# Nanobody mutations at the surface of MraZ

The target is the transcriptional regulator MraZ from Candidatus Woykebacteria, possibly a single domain of it: MFLGEHPTTLDDKRRLYLPKKIRDFLKNSELVFSRGFESCIFVWLREDWERANQKNLDNPITDLGARNIRRYLFSGAEILLADKLGRCLVPDHLTKYAHLKSEIVLIGAGDHFEIWDKELWNQYFDILEAQ

The starting binder is a 122-residue nanobody (VHH): QVQLQESGGGSVQAGGSLKLSCAASGRTFSLYNMGWFRQAPGQDREFVATITPFGGTDYADSVKGRFTISRDNAKNTGYLQMNSLKPEDTAVYYCAAFRFLGAGGFRMEYYWGQGTQVTVSS

Folding the sequences together gives this model.
């Protein structure tokens, strides 16, 4: 389970450094990176992503109204591995989608985590608090 | 509830331009992603462009460089500027507003407009 806020960095070659606590949990698992909804990147363990998709396929009452939006969101998904130093090369199109700069925060969302530009995360969090 | 109404569709010759508008009613439109999708006869509805609450944009490859999505949160309105139109752009264009609710699932709150016809003649 992914919880809390974890500051990290993205280097000039688009390598995201995974903090040790996150790396220890992931243990060389394949990761699925996809578009998130508030200018972030969703990151799943591949097996969890596959299980979530199987749940959708096993539900005969699929929400057909959402189908085209889901297709867009997942069409840019990529399977990635961290390297031996705990770095992930973030695809260029995802760094641009999420407006990532060097200061990053990883946000635990239970069954996945999210990659946010730190400044945008703070702006988003301020909007949530104001509600 | 959010209600969406498109306008600005019509007929235009190839190479022409149109600007679509999507007027939203609802107190929280600024918190939704907004998008444009299109459906040609006999085809499934396909992605055209999206804009996040913070202004991040994305485009289908087929329209990139020709179409520009924008939003004016003060007016609760989104826009799609369509330049260099081609016959292949002929479709009903739908505005969408959407966001995810809750953790863990792919549950999504979403709304569609009724669509506006764009016809591009050669």
């Amino acid at each position: 389970m992914f919880l809390g806020e974890h500051p990290t960095t993205l280097d000039d070659k688009r390598r995201l450094y995974l903090p040790k606590k996150i790396r220890d949990f992931l243990k060389n698992s394949e990761l699925v990176f996809s578009r998130g909804f508030e200018s972030c990147i969703f990151v799943w363990l591949r097996e969890d992503w596959e299980r979530a998709n199987q749940k959708n396929l096993d539900n005969p009452i699929t929400d057909l109204g959402a189908r085209n939006i889901r297709r867009y969101l997942f069409s840019g998904a990529e399977i990635l591995l961290a390297d031996k130093l705990g770095r992930c090369l973030v695809p260029d199109h995802l760094t641009k989608y999420a407006h990532l700069k060097s200061e990053i925060v990883l946000i635990g969302a239970g069954d996945h985590f999210e990659i946010w530009d730190k400044e945008l995360w703070n702006q988003y969090f301020d909007i949530l608090e104001a509600q | 509830q959010v209600q969406l109404q498109e306008s600005g569709g019509g007929s235009v010759q190839a190479g022409g331009s149109l600007k679509l508008s999507c007027a939203a009613s609802g107190r929280t439109f600024s918190l939704y992603n907004m998008g444009w999708f299109r459906q040609a006869p006999g085809q499934d509805r396909e992605f055209v462009a999206t804009i996040t609450p913070f202004g991040g944009t994305d485009y289908a490859d087929s329209v990139k460089g020709r179409f520009t999505i924008s939003r004016d949160n003060a007016k609760n309105t989104g826009y799609l500027q369509m330049n260099s139109l081609k016959p292949e752009d002929t479709a009903v264009y739908y505005c969408a507003a959407f966001r995810f609710l809750g953790a863990g699932g792919f549950r999504m709150e979403y709304y569609w407009g009724q669509g506006t016809q764009v016809t591009v003649s050669s």

The site on MraZ spans a strand and loop at R35–F42, helical residues from G65 to F74, Y97 and H99, a segment around H112 and E114, and the C-terminal stretch from L120 to Q131. Numbering is sequential along each chain, without an antibody scheme. Nothing here is measured: the structures are computed, and every statement about binding rests on a prediction for the interface.

Each mutant is made from, and compared with, the parent, the best design so far.

## 1. L31I/G56S/F100Y

This mutant changes one residue in each CDR. The starting nanobody has no reliable placement, so the old side chains have no assignable contacts. The mutant ranks higher and becomes the parent. I31 meets target Q131, S56 hydrogen-bonds to the backbone of target Y97, and Y100 nestles against target F37, F42 and H112. These scattered anchors may together settle the pose, but none can be credited individually.

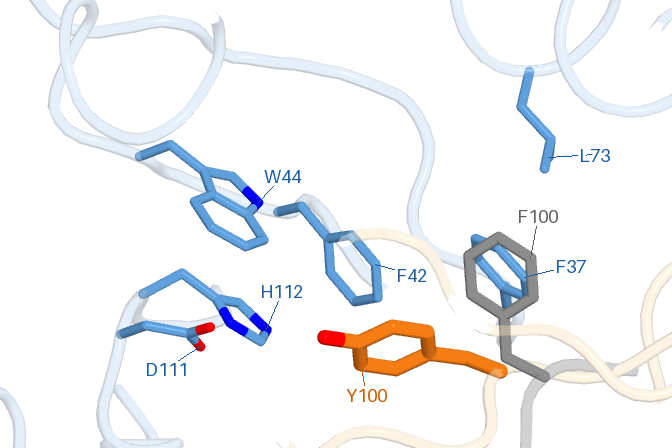
F100Y near target F37, F42 and H112, with the old side chain gray, the new one orange and target residues blue. The close-ups each come from a single predicted structure, whose polar contacts are dashed; the text goes by what most predictions agree on, which may be fewer bonds.

## 2. G102R

Binder G102, in CDR3, has no consistent partner on MraZ. With arginine there, predicted affinity is lower. The complex loses its defined arrangement, leaving no contacts to explain why.

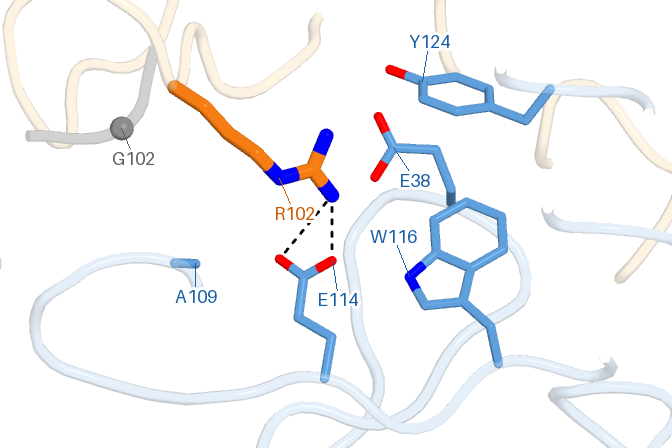
G102R with target E38, E114, W116 and Y124.

## 3. Y100F/M108L

In CDR3, Y100 lies against target F37, F42 and H112, and M108 against target F37, A66 and I69. The pair of mutations is predicted to be damaging, and the placement becomes uncertain. Either the missing hydroxyl or the shorter, branched leucine could be responsible.

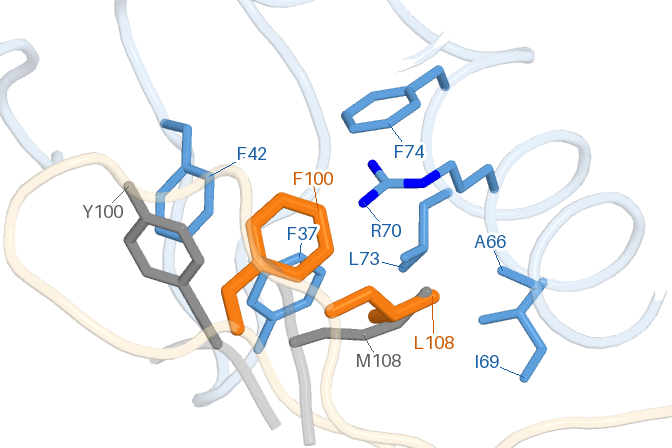
Y100F/M108L among target F37, F42, A66 and I69.

## 4. D58V/G102R

Binder D58, in CDR2, forms a salt bridge with target R35 and a hydrogen bond to Y72, while binder G102 has no regular contact. This mutant ranks higher, and both mutations are carried forward. V58 rests against target R35, Y72 and Y97. R102 makes salt bridges with target E38 and E114 and a hydrogen bond to Y124, and binder N33 now bonds to E38 too. Since G102R alone ranks lower, valine probably supports a pose in which arginine can reach the acidic pair.

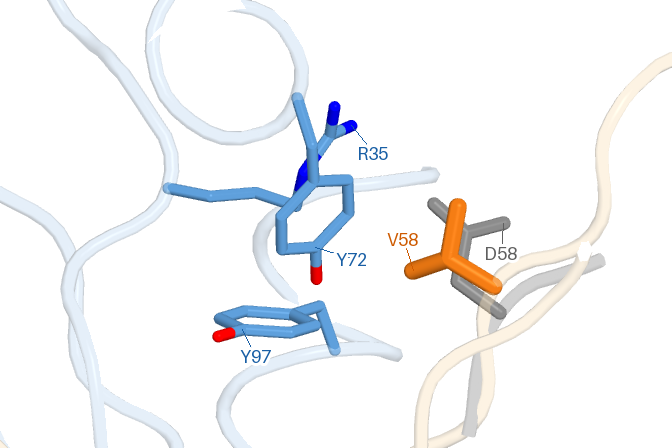
D58V beside target R35, Y72 and Y97.

## 5. I31E/F54H

I31, in CDR1, touches target I127 and Q131. F54, in CDR2, sits among target E38, S39, L120, Q123, Y124 and I127. Predicted affinity is far lower after the two changes, and no dependable pose remains. Both bring polar groups to a largely hydrophobic helix face, a plausible cause.

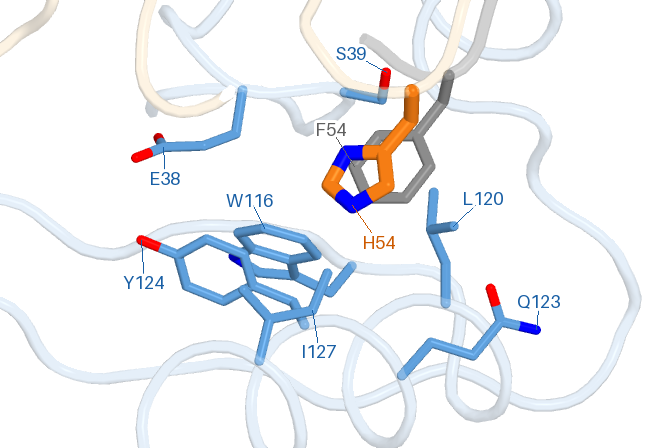
F54H with target S39, L120, Y124 and I127.

## 6. N33K/T50S

N33 in CDR1 hydrogen-bonds to target E38, and T50 in CDR2 to target Y72. The mutant ranks far lower and cannot be placed reliably. Lysine complements E38 in charge but may be too long here; the loss of threonine's methyl could also contribute.

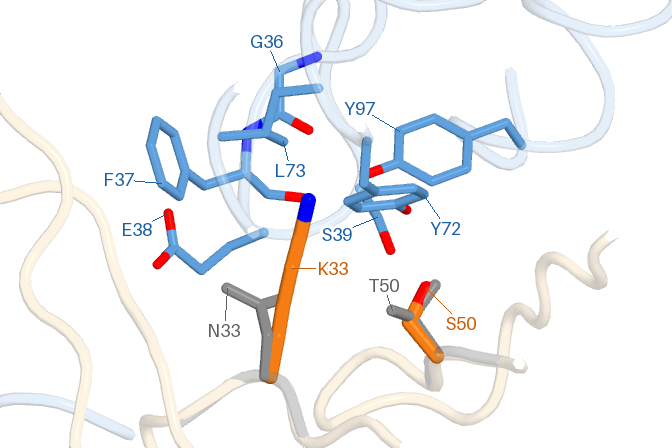
N33K/T50S laid onto the parent's pose, near target E38 and Y72.

## 7. S56T/R102T

Binder S56 hydrogen-bonds to target S39, H99 and the Y97 backbone, while R102 pairs with target E38 and E114. These mutations are predicted to be severely damaging. T56 keeps all of serine's bonds, but T102 has no lasting contact, and binder N33 loses its bond to E38. The lost salt bridges are the likelier cause.

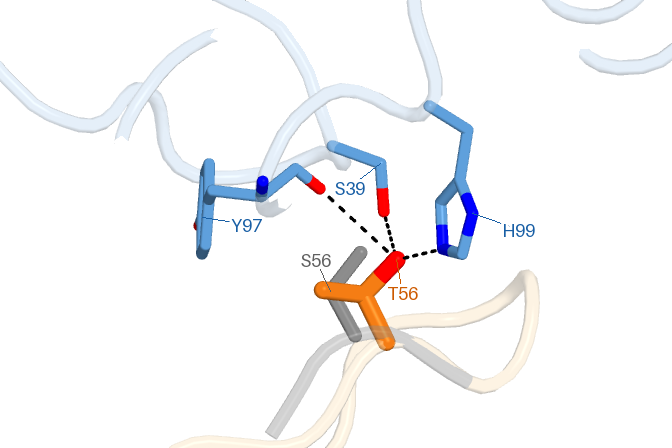
S56T next to target S39, Y97 and H99.

## 8. F54W

Binder F54 occupies the space between the target's E38–S39 loop and its L120–I127 helix. Tryptophan ranks far lower. It retains only target S39, L120 and Y124, and the bonds from binder N33 to E38 and binder S56 to S39 disappear. The larger ring probably fits poorly and displaces its neighbours.

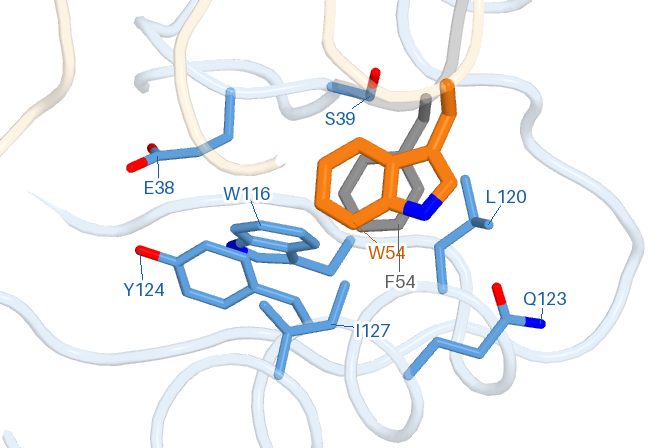
F54W amid target E38, S39, L120 and Y124.

## 9. G105K

G105, in CDR3, makes no persistent contact with MraZ. Lysine lowers predicted affinity. It finds no partner either, and neighbouring binder F106 loses target W44, so glycine may help the loop take its shape.

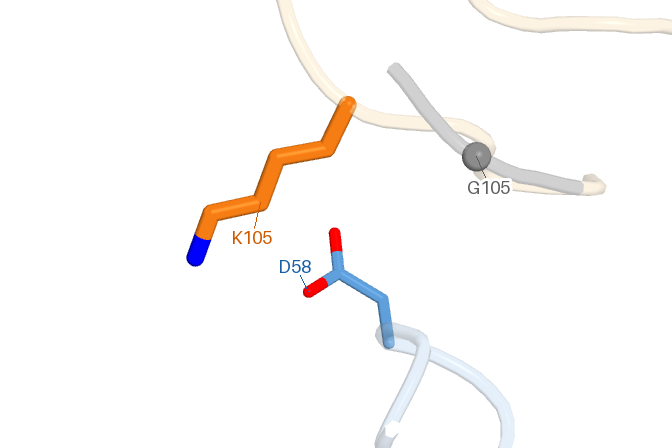
G105K and target D58, with the old binder laid onto the new pose.

## 10. Y110F

Y110, in CDR3, covers target G65, A66 and I69. Removing its hydroxyl is predicted to be advantageous, and this mutant is the new parent. F110 keeps the same partners. Binder framework residues F37 and F47 gain target G65 and I69 respectively, although binder T50 loses Y72. A fully nonpolar ring seems to suit this patch of helix.

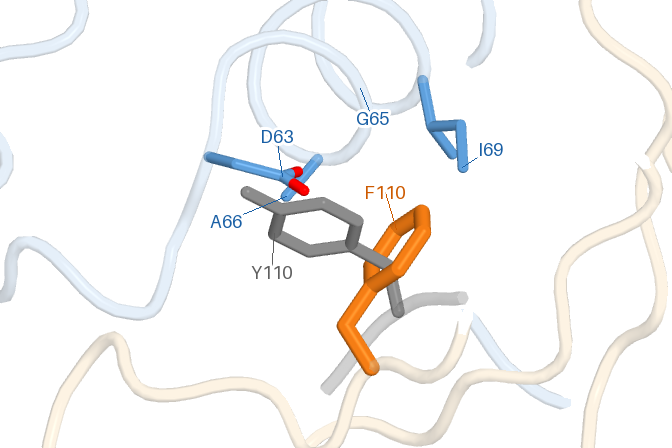
Y110F over target G65, A66 and I69.

## 11. S56N/F106L/F110M

Binder S56 bonds to target S39, Y97 and H99. In CDR3, F106 contacts target W44 and R70, and F110 contacts G65, A66 and I69. Predicted affinity is much lower for the triple mutant. N56 preserves the hydrogen bonds, whereas L106 loses R70 and M110 loses G65. Giving up two broad rings may explain the drop, though their effects cannot be separated.

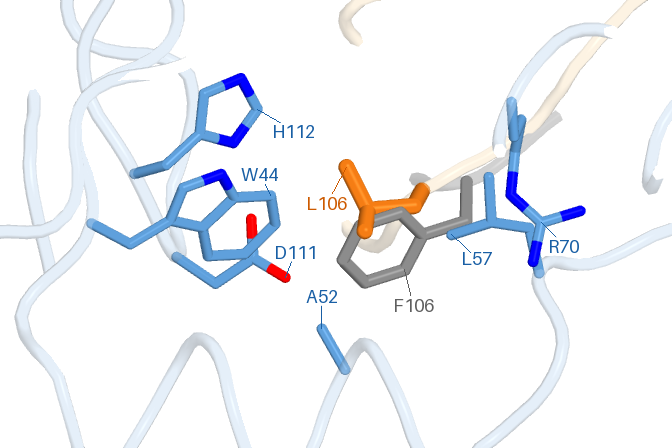
F106L near target W44 and R70.

## 12. F110D

Binder F110 lies over the target's nonpolar G65, A66 and I69. Aspartate ranks lower. It gives up those contacts and sits close to target D63, while binder N33 loses its bonds to E38. Lost hydrophobic burial and charge repulsion probably both count.

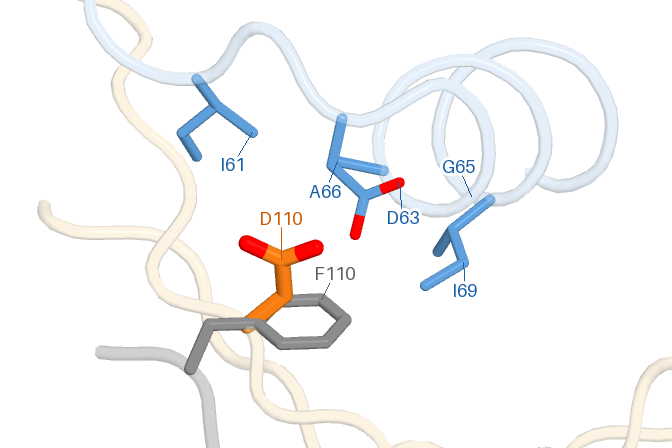
F110D with target D63, G65, A66 and I69.

## 13. S56W/Y100I/F106R

Binder S56 bonds to target S39, Y97 and H99; Y100 leans on target F37, F42 and H112; and F106 touches target W44 and R70. The combination is predicted to be very damaging, with no trustworthy pose. Crowding at 56, a missing ring at 100 and a positive charge near R70 are all possible causes.

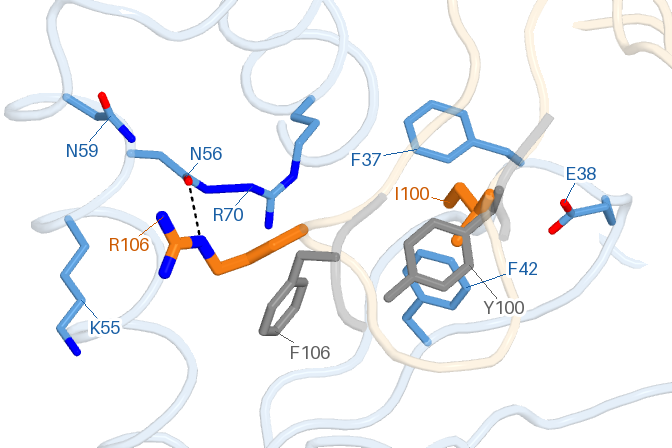
F106R and Y100I with target F37, F42, N56 and R70.

## 14. I31V/Y59S

Binder I31 contacts target I127 and L128, while Y59, in CDR2, only grazes target Y72. The pair is predicted to be tolerated, ranking about level, and the parent stays. V31 keeps both hydrophobic partners and S59 remains marginal, so the interface apparently changes little.

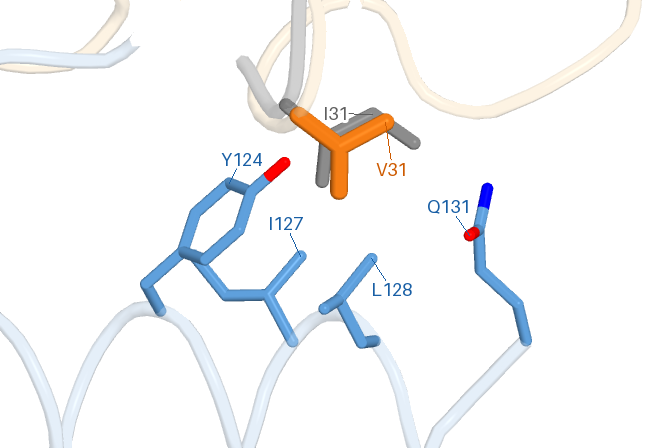
I31V against target I127, L128 and Q131.

## 15. G55H/M108L

G55, in CDR2, has no stable contact, and M108, in CDR3, meets target F37 and A66. Predicted affinity is higher, and both mutations enter the parent. H55 just brushes target H99, L108 keeps methionine's partners, and binder Y100 gains a hydrogen bond to target H112. These small changes do not show which mutation helps.

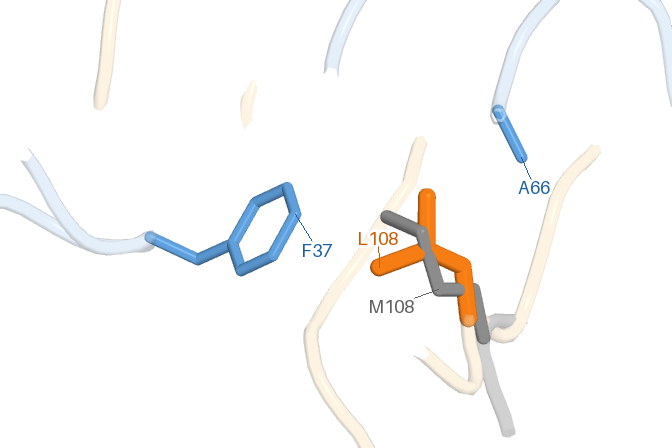
M108L beside target F37 and A66.

## 16. T28I/S56G/R102V

T28, in CDR1, hydrogen-bonds to target Q131. Binder S56 bonds to target S39, Y97 and H99, and R102 pairs with target E38 and E114. The mutant ranks far lower, and its position on MraZ is unresolved. None of the new side chains can make those polar links, which likely explains the result.

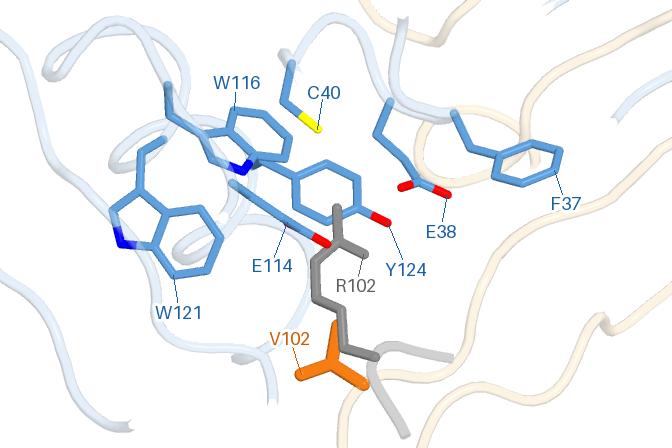
R102V near target E38, E114 and Y124.

## Best design and what MraZ wants

Mutant 15 is the best overall, ranking far above the start with a confidently predicted interface. It carries L31I/G55H/G56S/D58V/F100Y/G102R/M108L/Y110F: QVQLQESGGGSVQAGGSLKLSCAASGRTFSIYNMGWFRQAPGQDREFVATITPFHSTVYADSVKGRFTISRDNAKNTGYLQMNSLKPEDTAVYYCAAFRYLRAGGFRLEFYWGQGTQVTVSS

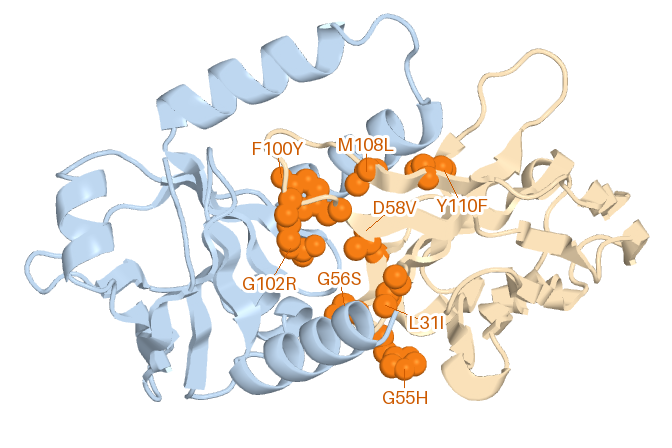
The final complex, with MraZ pale blue, the nanobody pale orange and side chains that differ from the start as orange spheres.

The predictions favor hydrophobic anchors with a few well-placed polar links. Phenylalanine is preferred at binder 54, against target L120 and Y124, and at 110, over G65 and I69. The best design also sets Y100 and F106 against the target's aromatic F37 and F42, with nonpolar support from L108. Isoleucine or valine suits binder 31, beside target I127 and L128.

The favored polar contacts are binder R102 with target E38 and E114, in company with binder V58; N33 with target E38; and a small hydrogen-bonding residue at 56, facing target S39, Y97 and H99. Much of this evidence comes from combined mutations.

Single mutants argue against tryptophan at 54, lysine at 105 and an acid at 110. Combined mutants also caution against polar residues at 31 and 54, replacing the rings at 100 and 106, and removing the charge at 102.